Refining an antibody Fv against an antitoxin domain

Our target is an antitoxin Xre/MbcA/ParS-like toxin-binding domain-containing protein from Gammaproteobacteria: MDEVQFEIGRKGAERIAGRWGLAQEQIELLLSNDLERISYVLGIYKALRIIYPTEERANAWPAKPNRAFGGRSALDLMLEGDLAKVRRYLDGQCFEVPEEMESAAQAARVLRDDERY

Here is the starting Fv, numbered sequentially along each chain, with H: and L: marking heavy and light residues and target residues left unprefixed: VH: EVQLLESGGGVVQPGGSLRLSCAASGFTFSSNALNWVRQAPGRGLEWVSAIRGSGGIIYYADSVKGRFTISRDNSKNTLYLQMNSLRAEDTAVYYCAKVRSDYDPDRLILMWAYWGQGTLVTVSS VL: DIVMTQSPLSLPVTPGEPASISCRSSQSLENANGDDTLDWYLQKPGQSPQLLIYLVSNRASGVPDRFSGSGSGTDFTLKISRVEAEDVGVYYCMQRVEIPRTFGQGTRLEIK

In silico complex, binder last:
């Protein structure tokens, strides 16, 4: 792993976790300067953007109580270190979305949010 | 119209190999995930493996991991299942299945609406 | 893995009478959008499975309105208000919230 790529990924994951509502201390606990944890955070964000048409809805989800997690949130699981469970959960829901529809959904979202695109 | 047609089943001895094919038409093959599902004679359905349209993401059931390899040739609109080290418990009708694309950007509505007719694999000495 | 448990496993029914099939999951099937991702299939004799109900209660295209689904969380029910001869086959519930996708054992509906 190139140190430059690690830092780019880490900063991206930090921004994402901040948008999820975590304080800096929680972000450091979550990421632990660990490539695997950083990769999970980036992957979870990508899956949420497939599922949700707006960044606001995608960023609001991780803190919401979820019956699939026993009433806990995805953030609760992630802070305990169980990012894999959250990733598997989201993968199960976006895996079969046709890739052509992912591109069309992204284009439609850009057009709704920006009259140009 | 969406069509899925499995082939390549047959009788094979334990430890042997077979390659199944699923010929597909009526949709953009390269963008669509496909699944293998099997059904042992007189038994229920078991999901076996899945592959995303690009082929970059693959999953296997624990019961077949290490022995089966899913693949696709997007230039031939064909899904494959390479089955090695076959066991008696692999005896089943093998189906390929596809999600119907009623996708709405504000909703995530996916359903397994398309199934092939199946191909029989018998592992017998 | 999520375990799906159906009951009954065998269901003899007199034509014209109602039928009810239960499906229980070992954990919640709620997806990120708050929907329970539980589907029902019918496999008629000698045929491939066909989709009946998706997301608990939505009938697939061409499925008669005598079929209905209900439930939430971990408890789900498929009902047939008036069984007809063409309804014979094996009924499966399936969860789509996680990989691996898992099915119930099947309920064999027969005309007695």
């Amino acid at each position: 792993m190139d140190e430059v790529q690690f830092e780019i990924g880490r900063k991206g994951a930090e921004r994402i976790a901040g948008r999820w509502g975590l304080a800096q201390e929680q972000i450091e606990l979550l990421l632990s300067n660990d490539l695997e944890r950083i990769s999970y955070v980036l992957g979870i964000y990508k899956a949420l953007r497939i599922i949700y048409p707006t960044e606001e809805r995608a960023n609001a989800w991780p803190a919401k109580p979820n019956r699939a997690f026993g009433g806990r949130s995805a953030l609760d699981l992630m802070l305990e270190g169980d990012l894999a469970k959250v990733r598997r959960y989201l993968d199960g829901q976006c895996f079969e979305v046709p890739e052509e529809m992912e591109s069309a959904a992204q284009a439609a979202r850009v057009l709704r949010d920006d009259e140009r695109y | 119209e969406v069509q899925l047609l499995e082939s390549g089943g047959g009788v094979v001895q334990p430890g042997g190999s077979l390659r199944l094919s699923c010929a597909a038409s009526g949709f953009t093959f390269s963008s669509n995930a496909l699944n293998w599902v099997r059904q042992a004679p007189g038994r229920g359905l078991e999901w076996v493996s899945a592959i995303r349209g690009s082929g970059g993401i693959i999953y296997y059931a624990d019961s077949v991991k290490g022995r089966f390899t899913i693949s696709r040739d997007n230039s031939k609109n064909t899904l494959y299942l390479q089955m090695n080290s076959l066991r008696a418990e692999d005896t089943a009708v093998y189906y390929c299945a596809k999600v119907r694309s009623d996708y709405d950007p504000d909703r995530l509505i996916l359903m397994w609406a398309y199934w092939g007719q199946g191909t029989l694999v018998t592992v017998s000495s | 893995d999520i375990v799906m448990t159906q009951s009954p496993l065998s269901l003899p029914v007199t034509p014209g009478e109602p039928a009810s099939i239960s499906c229980r999951s070992s954990q919640s099937l709620e997806n990120a959008n708050g929907d329970d991702t539980l589907d029902w299939y019918l496999q008629k004799p000698g045929q491939s499975p066909q989709l009946l109900i998706y997301l608990v209660s939505n009938r697939a295209s061409g499925v008669p309105d005598r079929f209905s689904g209900s439930g939430s969380g971990t408890d789900f029910t498929l009902k047939i208000s008036r069984v007809e001869a063409e309804d014979v086959g094996v009924y499966y519930c399936m969860q789509r919230v996680e990989i691996p996708r898992t099915f119930g054992q099947g309920t064999r509906l027969e005309i007695k």

The structures and effects that follow come from a prediction model, and real binding may differ.

We begin with H:Arg52His + H:Leu108Gln + L:Pro100Glu, a far poorer predicted binder than the starting design, our template. In CDR-H2, the arginine pairs with the target's Glu99 and Glu102; in CDR-H3, the leucine rests against Ile51 and Val97; in CDR-L3, the proline has no consistent contact. The variant cannot be placed reliably, so we cannot tell which mutation is responsible.

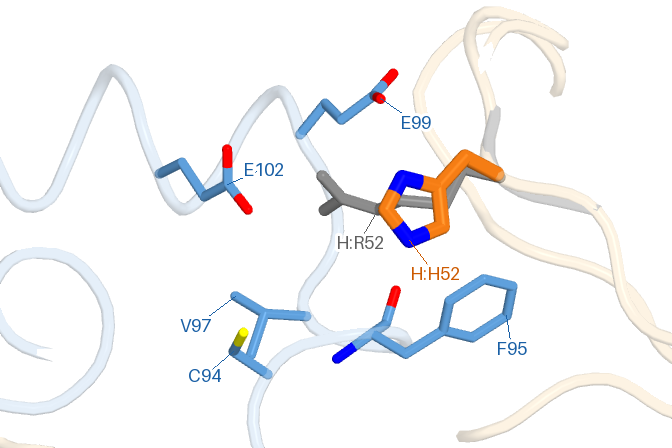
H:Arg52His is overlaid on the template's pose near Phe95, Glu99 and Glu102, with the old side chain gray, the new one orange and the target blue. Here and below, any dashes link polar atoms that lie close in one sampled model; some don't hold up in repeat predictions, and the text doesn't count them.

Round two, H:Ser31Asn + H:Arg52Lys + L:Val97Trp, is predicted to weaken binding. The CDR-H1 asparagine adds a hydrogen bond to Glu100, and the CDR-L3 tryptophan meets Tyr89 as valine does. Lysine, lacking arginine's branched tip, keeps the Glu102 salt bridge but loses Glu99 and the Val97 backbone. H:Ser54 also drops its side-chain bond to Glu99. This thinner network may contribute, although no mutation is tested alone.

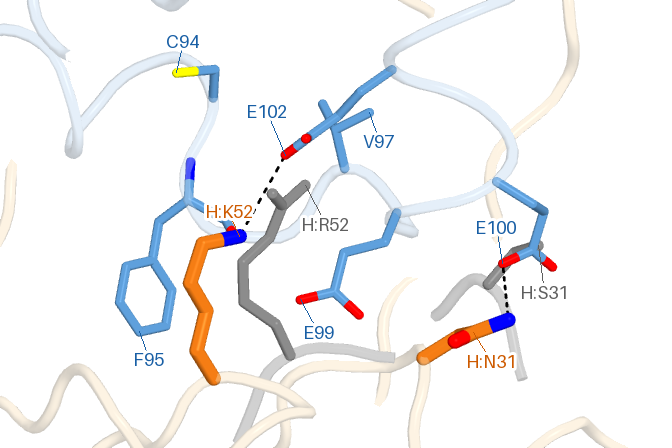
H:Arg52Lys + H:Ser31Asn appear beside Phe95, Glu99, Glu100 and Glu102.

Next, H:Ser31Asn + H:Ala33Val + L:Ile99Tyr gives a poorer predicted binder. The CDR-H1 valine and CDR-L3 tyrosine keep their predecessors' contacts around Phe95. However, H:Asn31 bonds to Glu100 without keeping serine's backbone bond to Glu99, and H:Asn32 leaves Pro98. Perhaps the added bulk displaces CDR-H1.

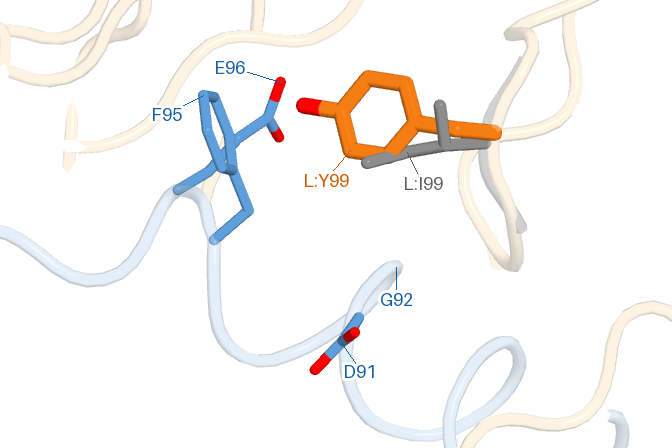
L:Ile99Tyr is shown with Gly92 and Phe95.

With H:Leu108Phe + L:Glu98Leu + L:Arg101Lys, predicted binding is about the same. Phenylalanine trades Ile51 for Met101 and Ala105. In CDR-L3, leucine finds Tyr89, while lysine preserves the Glu96 salt bridge but not the bond to Gly92's backbone. Gains and losses may cancel, and we keep the starting template.

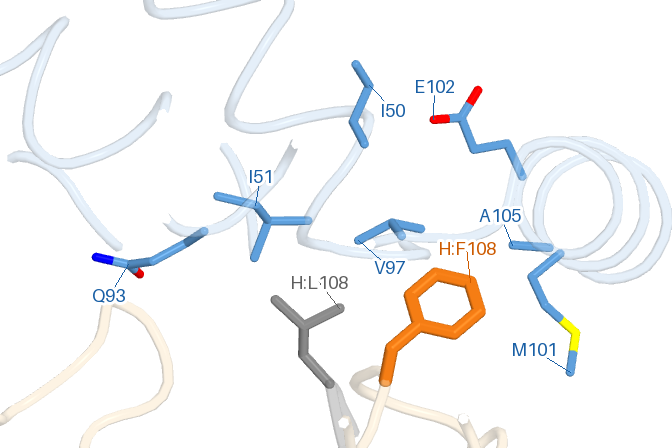
H:Leu108Phe sits among Ile51, Val97, Met101 and Ala105.

Round five makes one mutation in CDR-L1, L:Asn33Gln, and it is predicted to strengthen binding. Asparagine only grazes Ile51, Tyr52 and Arg57, whereas glutamine settles against Ile51 and Tyr52. Its extra methylene plausibly supplies the reach to this hydrophobic patch while keeping a neutral, polar tip. Elsewhere, the H:Gly53 backbone gains a hydrogen bond to Glu99. This becomes the template.

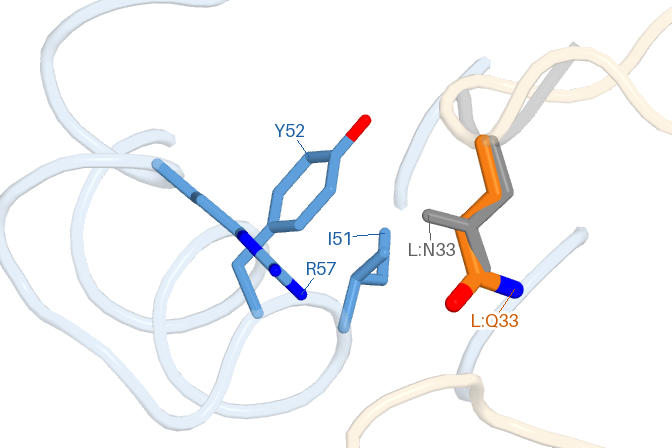
L:Asn33Gln is drawn with Ile51, Tyr52 and Arg57.

Adding H:Ser54Gly + H:Ser101Ala + L:Glu98Leu yields a better predicted binder. Glycine in CDR-H2 gives up the hydroxyl's bond to Glu99 but retains the backbone one. Alanine in CDR-H3 stays against Met101, losing Pro98 and a bond to Glu96's backbone. Leucine replaces a glutamate that hardly reaches Gly92, and lies against Tyr89. Shedding polar groups that are costly to bury may help, but we cannot divide the credit, and the same leucine brings no net gain in round four. All three mutations join the template.

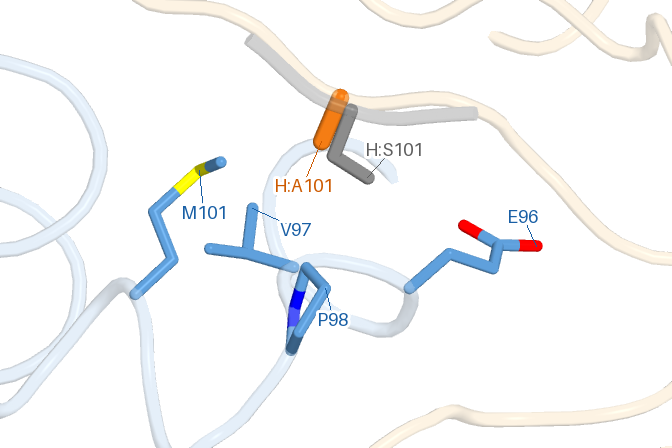
H:Ser101Ala appears with Glu96, Pro98 and Met101.

Now H:Ser31Thr + H:Arg52Ser + L:Val56Ala leaves predicted binding essentially unchanged, so the template stands. Threonine keeps the Glu99 backbone bond and adds a hydrogen bond to Glu100, while the CDR-L2 position has no consistent contact either way. Serine still touches Phe95 but loses arginine's salt bridges and backbone bonds. Those seem dispensable here, so their loss alone is a doubtful explanation for rounds one and two.

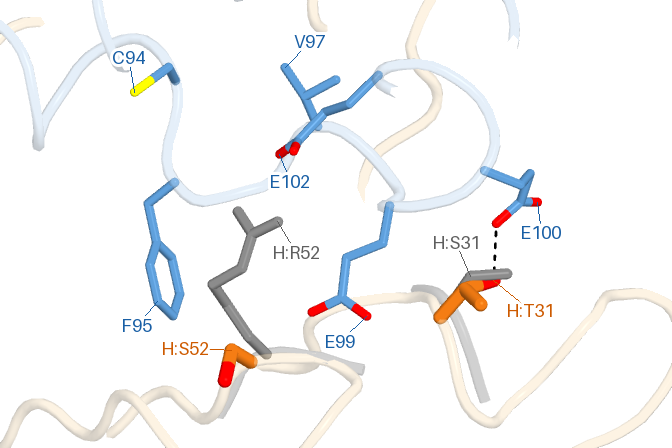
H:Arg52Ser + H:Ser31Thr are shown near Phe95, Glu99, Glu100 and Glu102.

In round eight, H:Ile51Val + H:Leu110Val + L:Ser28Phe makes little predicted difference and is not kept. The heavy-chain positions, in CDR-H2 and CDR-H3, only skim the target before and after. In CDR-L1, phenylalanine lies against Arg67 as serine does, finding no new partner.

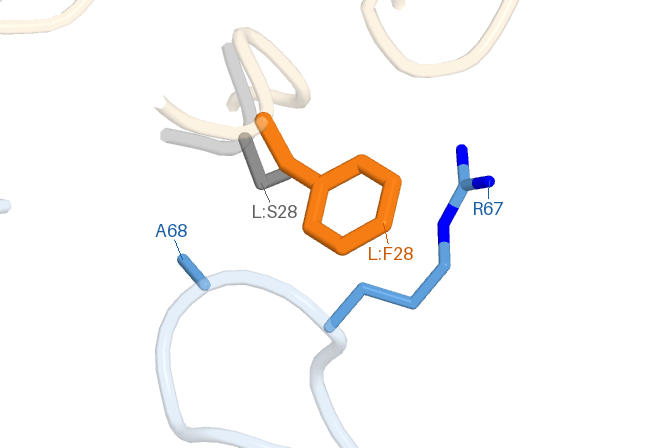
L:Ser28Phe is drawn beside Arg67 and Ala68.

Then comes H:Leu110Ile + L:Asn31Leu + L:Ala32Arg, predicted to weaken binding greatly. Isoleucine gains contact with Val97, and the CDR-L1 leucine adds backbone bonds to Trp61 and Asn66. But consider L:Ala32, which nestles against Ile51 and Trp61 while its backbone bonds to Tyr52, Trp61, Tyr89 and Gln93. Arginine loses those interactions, leans on Tyr52 and brings positive charge near Arg57. Its size and charge are the likeliest culprits.

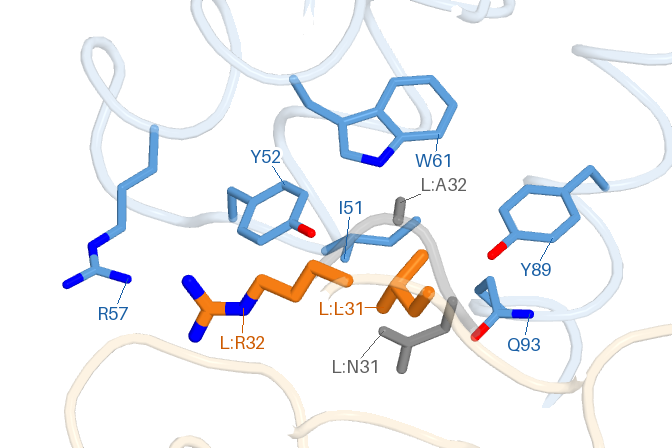
L:Ala32Arg + L:Asn31Leu appear near Tyr52, Arg57, Trp61 and Tyr89, with the template overlaid on the new pose.

H:Tyr59Trp alone gives a comparable predicted binder. Either aromatic ring at this CDR-H2 position rests on Phe95, and with the larger one H:Ala33 loses its own Phe95 contact. The tyrosine stays.

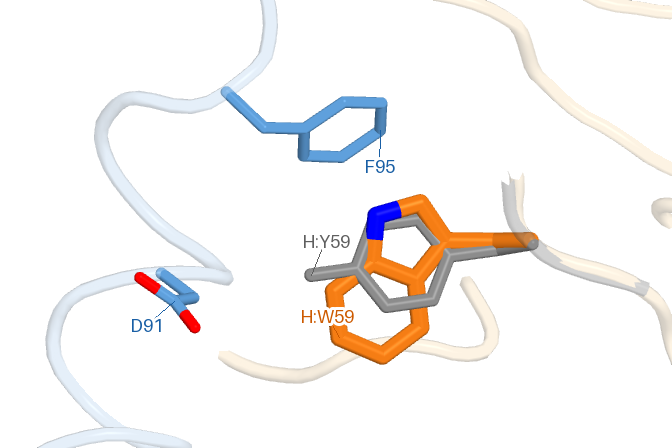
H:Tyr59Trp is shown with Asp91 and Phe95.

For H:Asp106Thr, in CDR-H3, predicted binding holds steady. The salt bridge to Arg57 disappears, and threonine merely brushes Ile51 and Pro53. Hydrogen bonds gained from H:Asn35 and H:Trp112 to Glu96 may compensate. We retain the aspartate.

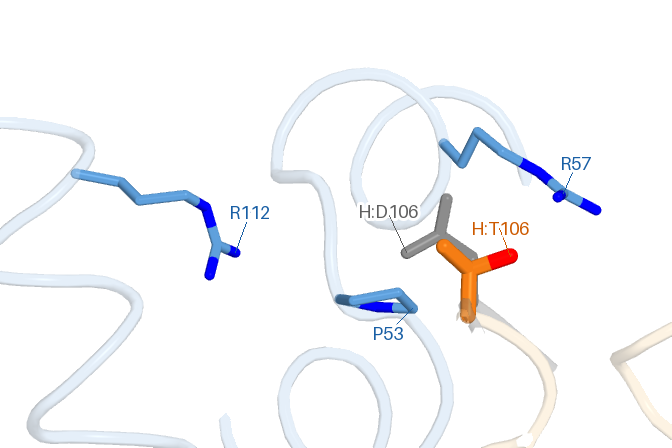
H:Asp106Thr appears near Pro53 and Arg57.

Round twelve, H:Tyr59Arg + H:Tyr103Thr + L:Gln33Tyr, is predicted to bind about as well as the template, which stays. Arginine adds a salt bridge to Asp91 while still touching Phe95, and the light-chain tyrosine adds a bond to Ile51's backbone. In CDR-H3, the shorter threonine keeps Met101 but loses Pro53, Ala105 and the Ile50 backbone, possibly offsetting those gains.

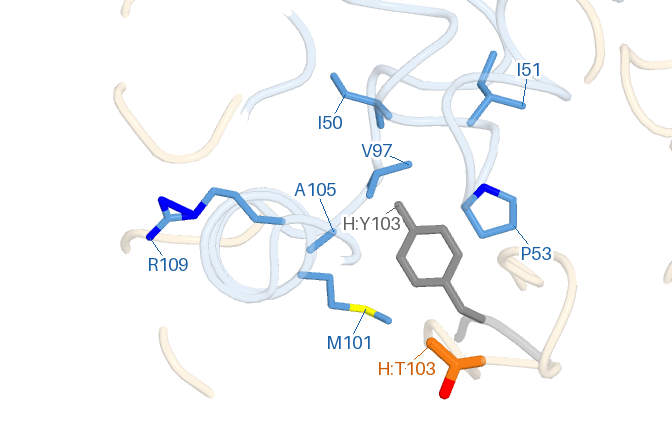
H:Tyr103Thr is drawn with Ile50, Pro53, Met101 and Ala105.

From H:Ala50Tyr + H:Gly54Tyr + H:Trp112His we get a much poorer predicted binder. The CDR-H2 tyrosines add interactions with Phe95 and Glu99, while histidine in CDR-H3 loses tryptophan's faint contact with Glu96. The whole pose shifts, separating H:Thr28 from Glu100 and breaking H:Ser31's backbone bond to Glu99. Large rings replacing tiny residues may force that movement, though losing the tryptophan could also matter.

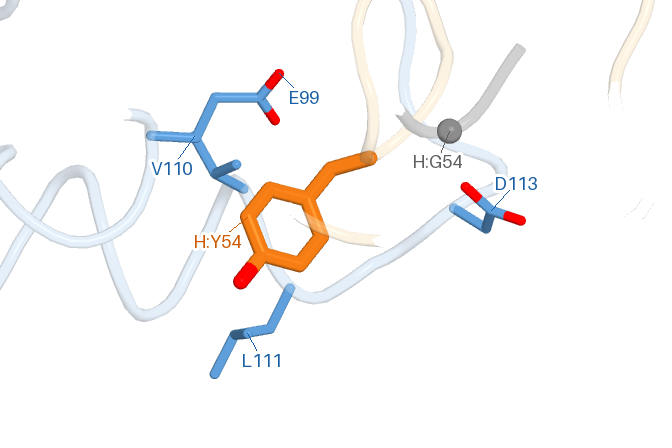
H:Gly54Tyr is shown near Glu99, Val110 and Leu111.

The combination H:Ile51Leu + H:Val99Gly + L:Ala32Thr is predicted to weaken binding. Leucine, like isoleucine, scarcely reaches Phe95, and glycine removes a CDR-H3 contact with Glu96. Threonine gains contacts with Tyr52, Tyr89 and Gln93, but loses Ile51 and the backbone bond to Trp61. Either the gap left by glycine or crowding by threonine could explain the result.

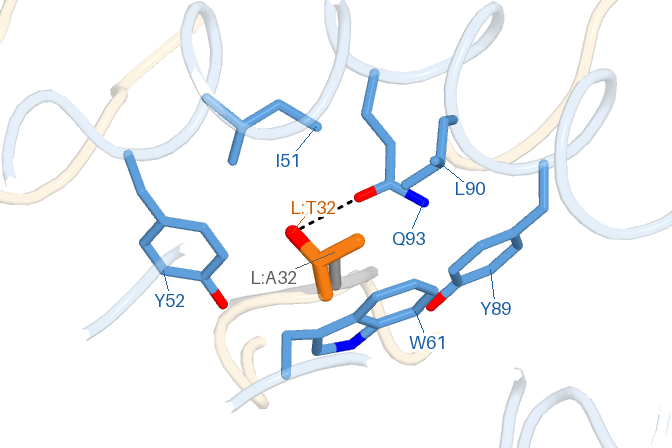
L:Ala32Thr sits among Ile51, Tyr52, Trp61, Tyr89 and Gln93.

With L:Ile99Leu, predicted binding hardly moves, and the template stands. Both isomers rest against Gly92 and Phe95. H:Thr28 lets go of Glu100, suggesting that this contact is not decisive.

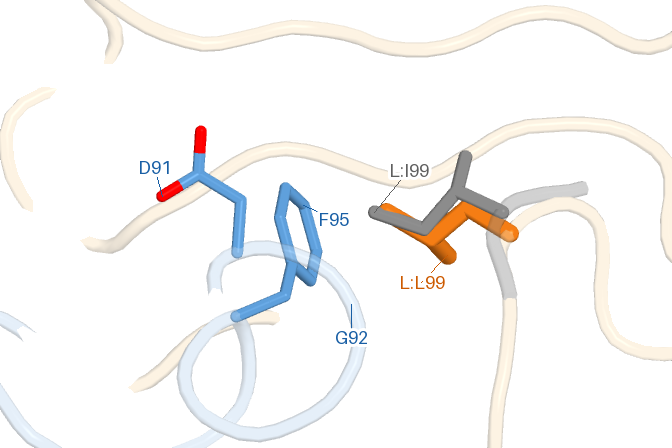
L:Ile99Leu appears beside Gly92 and Phe95.

The best design is therefore the template from round six, carrying H:Ser54Gly + H:Ser101Ala + L:Asn33Gln + L:Glu98Leu. It is a far better predicted binder than the starting Fv: VH: EVQLLESGGGVVQPGGSLRLSCAASGFTFSSNALNWVRQAPGRGLEWVSAIRGGGGIIYYADSVKGRFTISRDNSKNTLYLQMNSLRAEDTAVYYCAKVRADYDPDRLILMWAYWGQGTLVTVSS VL: DIVMTQSPLSLPVTPGEPASISCRSSQSLENAQGDDTLDWYLQKPGQSPQLLIYLVSNRASGVPDRFSGSGSGTDFTLKISRVEAEDVGVYYCMQRVLIPRTFGQGTRLEIK

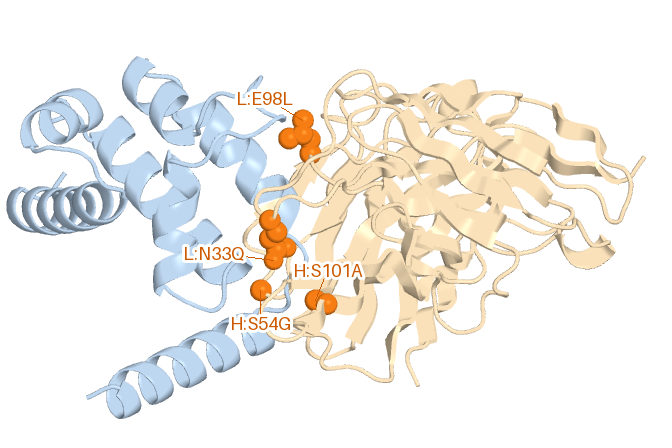
The final complex shows the target in pale blue and the binder in pale orange, with side chains that differ from the start as orange spheres.

So what does this target want? On the light chain, the predictions favor a small L:Ala32, whose backbone can approach Tyr52, Trp61, Tyr89 and Gln93, and a neighbor long enough to reach Ile51 and Tyr52, such as L:Gln33. As a group, they also favor hydrophobic L:Leu98 against Tyr89, H:Gly54 beside Glu99 and H:Ala101 against Met101.

The favored design surrounds Phe95 with small H:Ala33 and H:Ala50 and larger H:Tyr59 and L:Ile99, and it meets Glu96 with nonpolar H:Val99 and positive L:Arg101. H:Arg52 and H:Asp106 supply complementary charges, though each can be replaced in some settings without predicted cost.

The predictions argue against combinations that put bulk at the small positions, or positive charge near Arg57. Extra contacts at a mutated residue need not improve predicted binding when the surrounding loops lose their fit.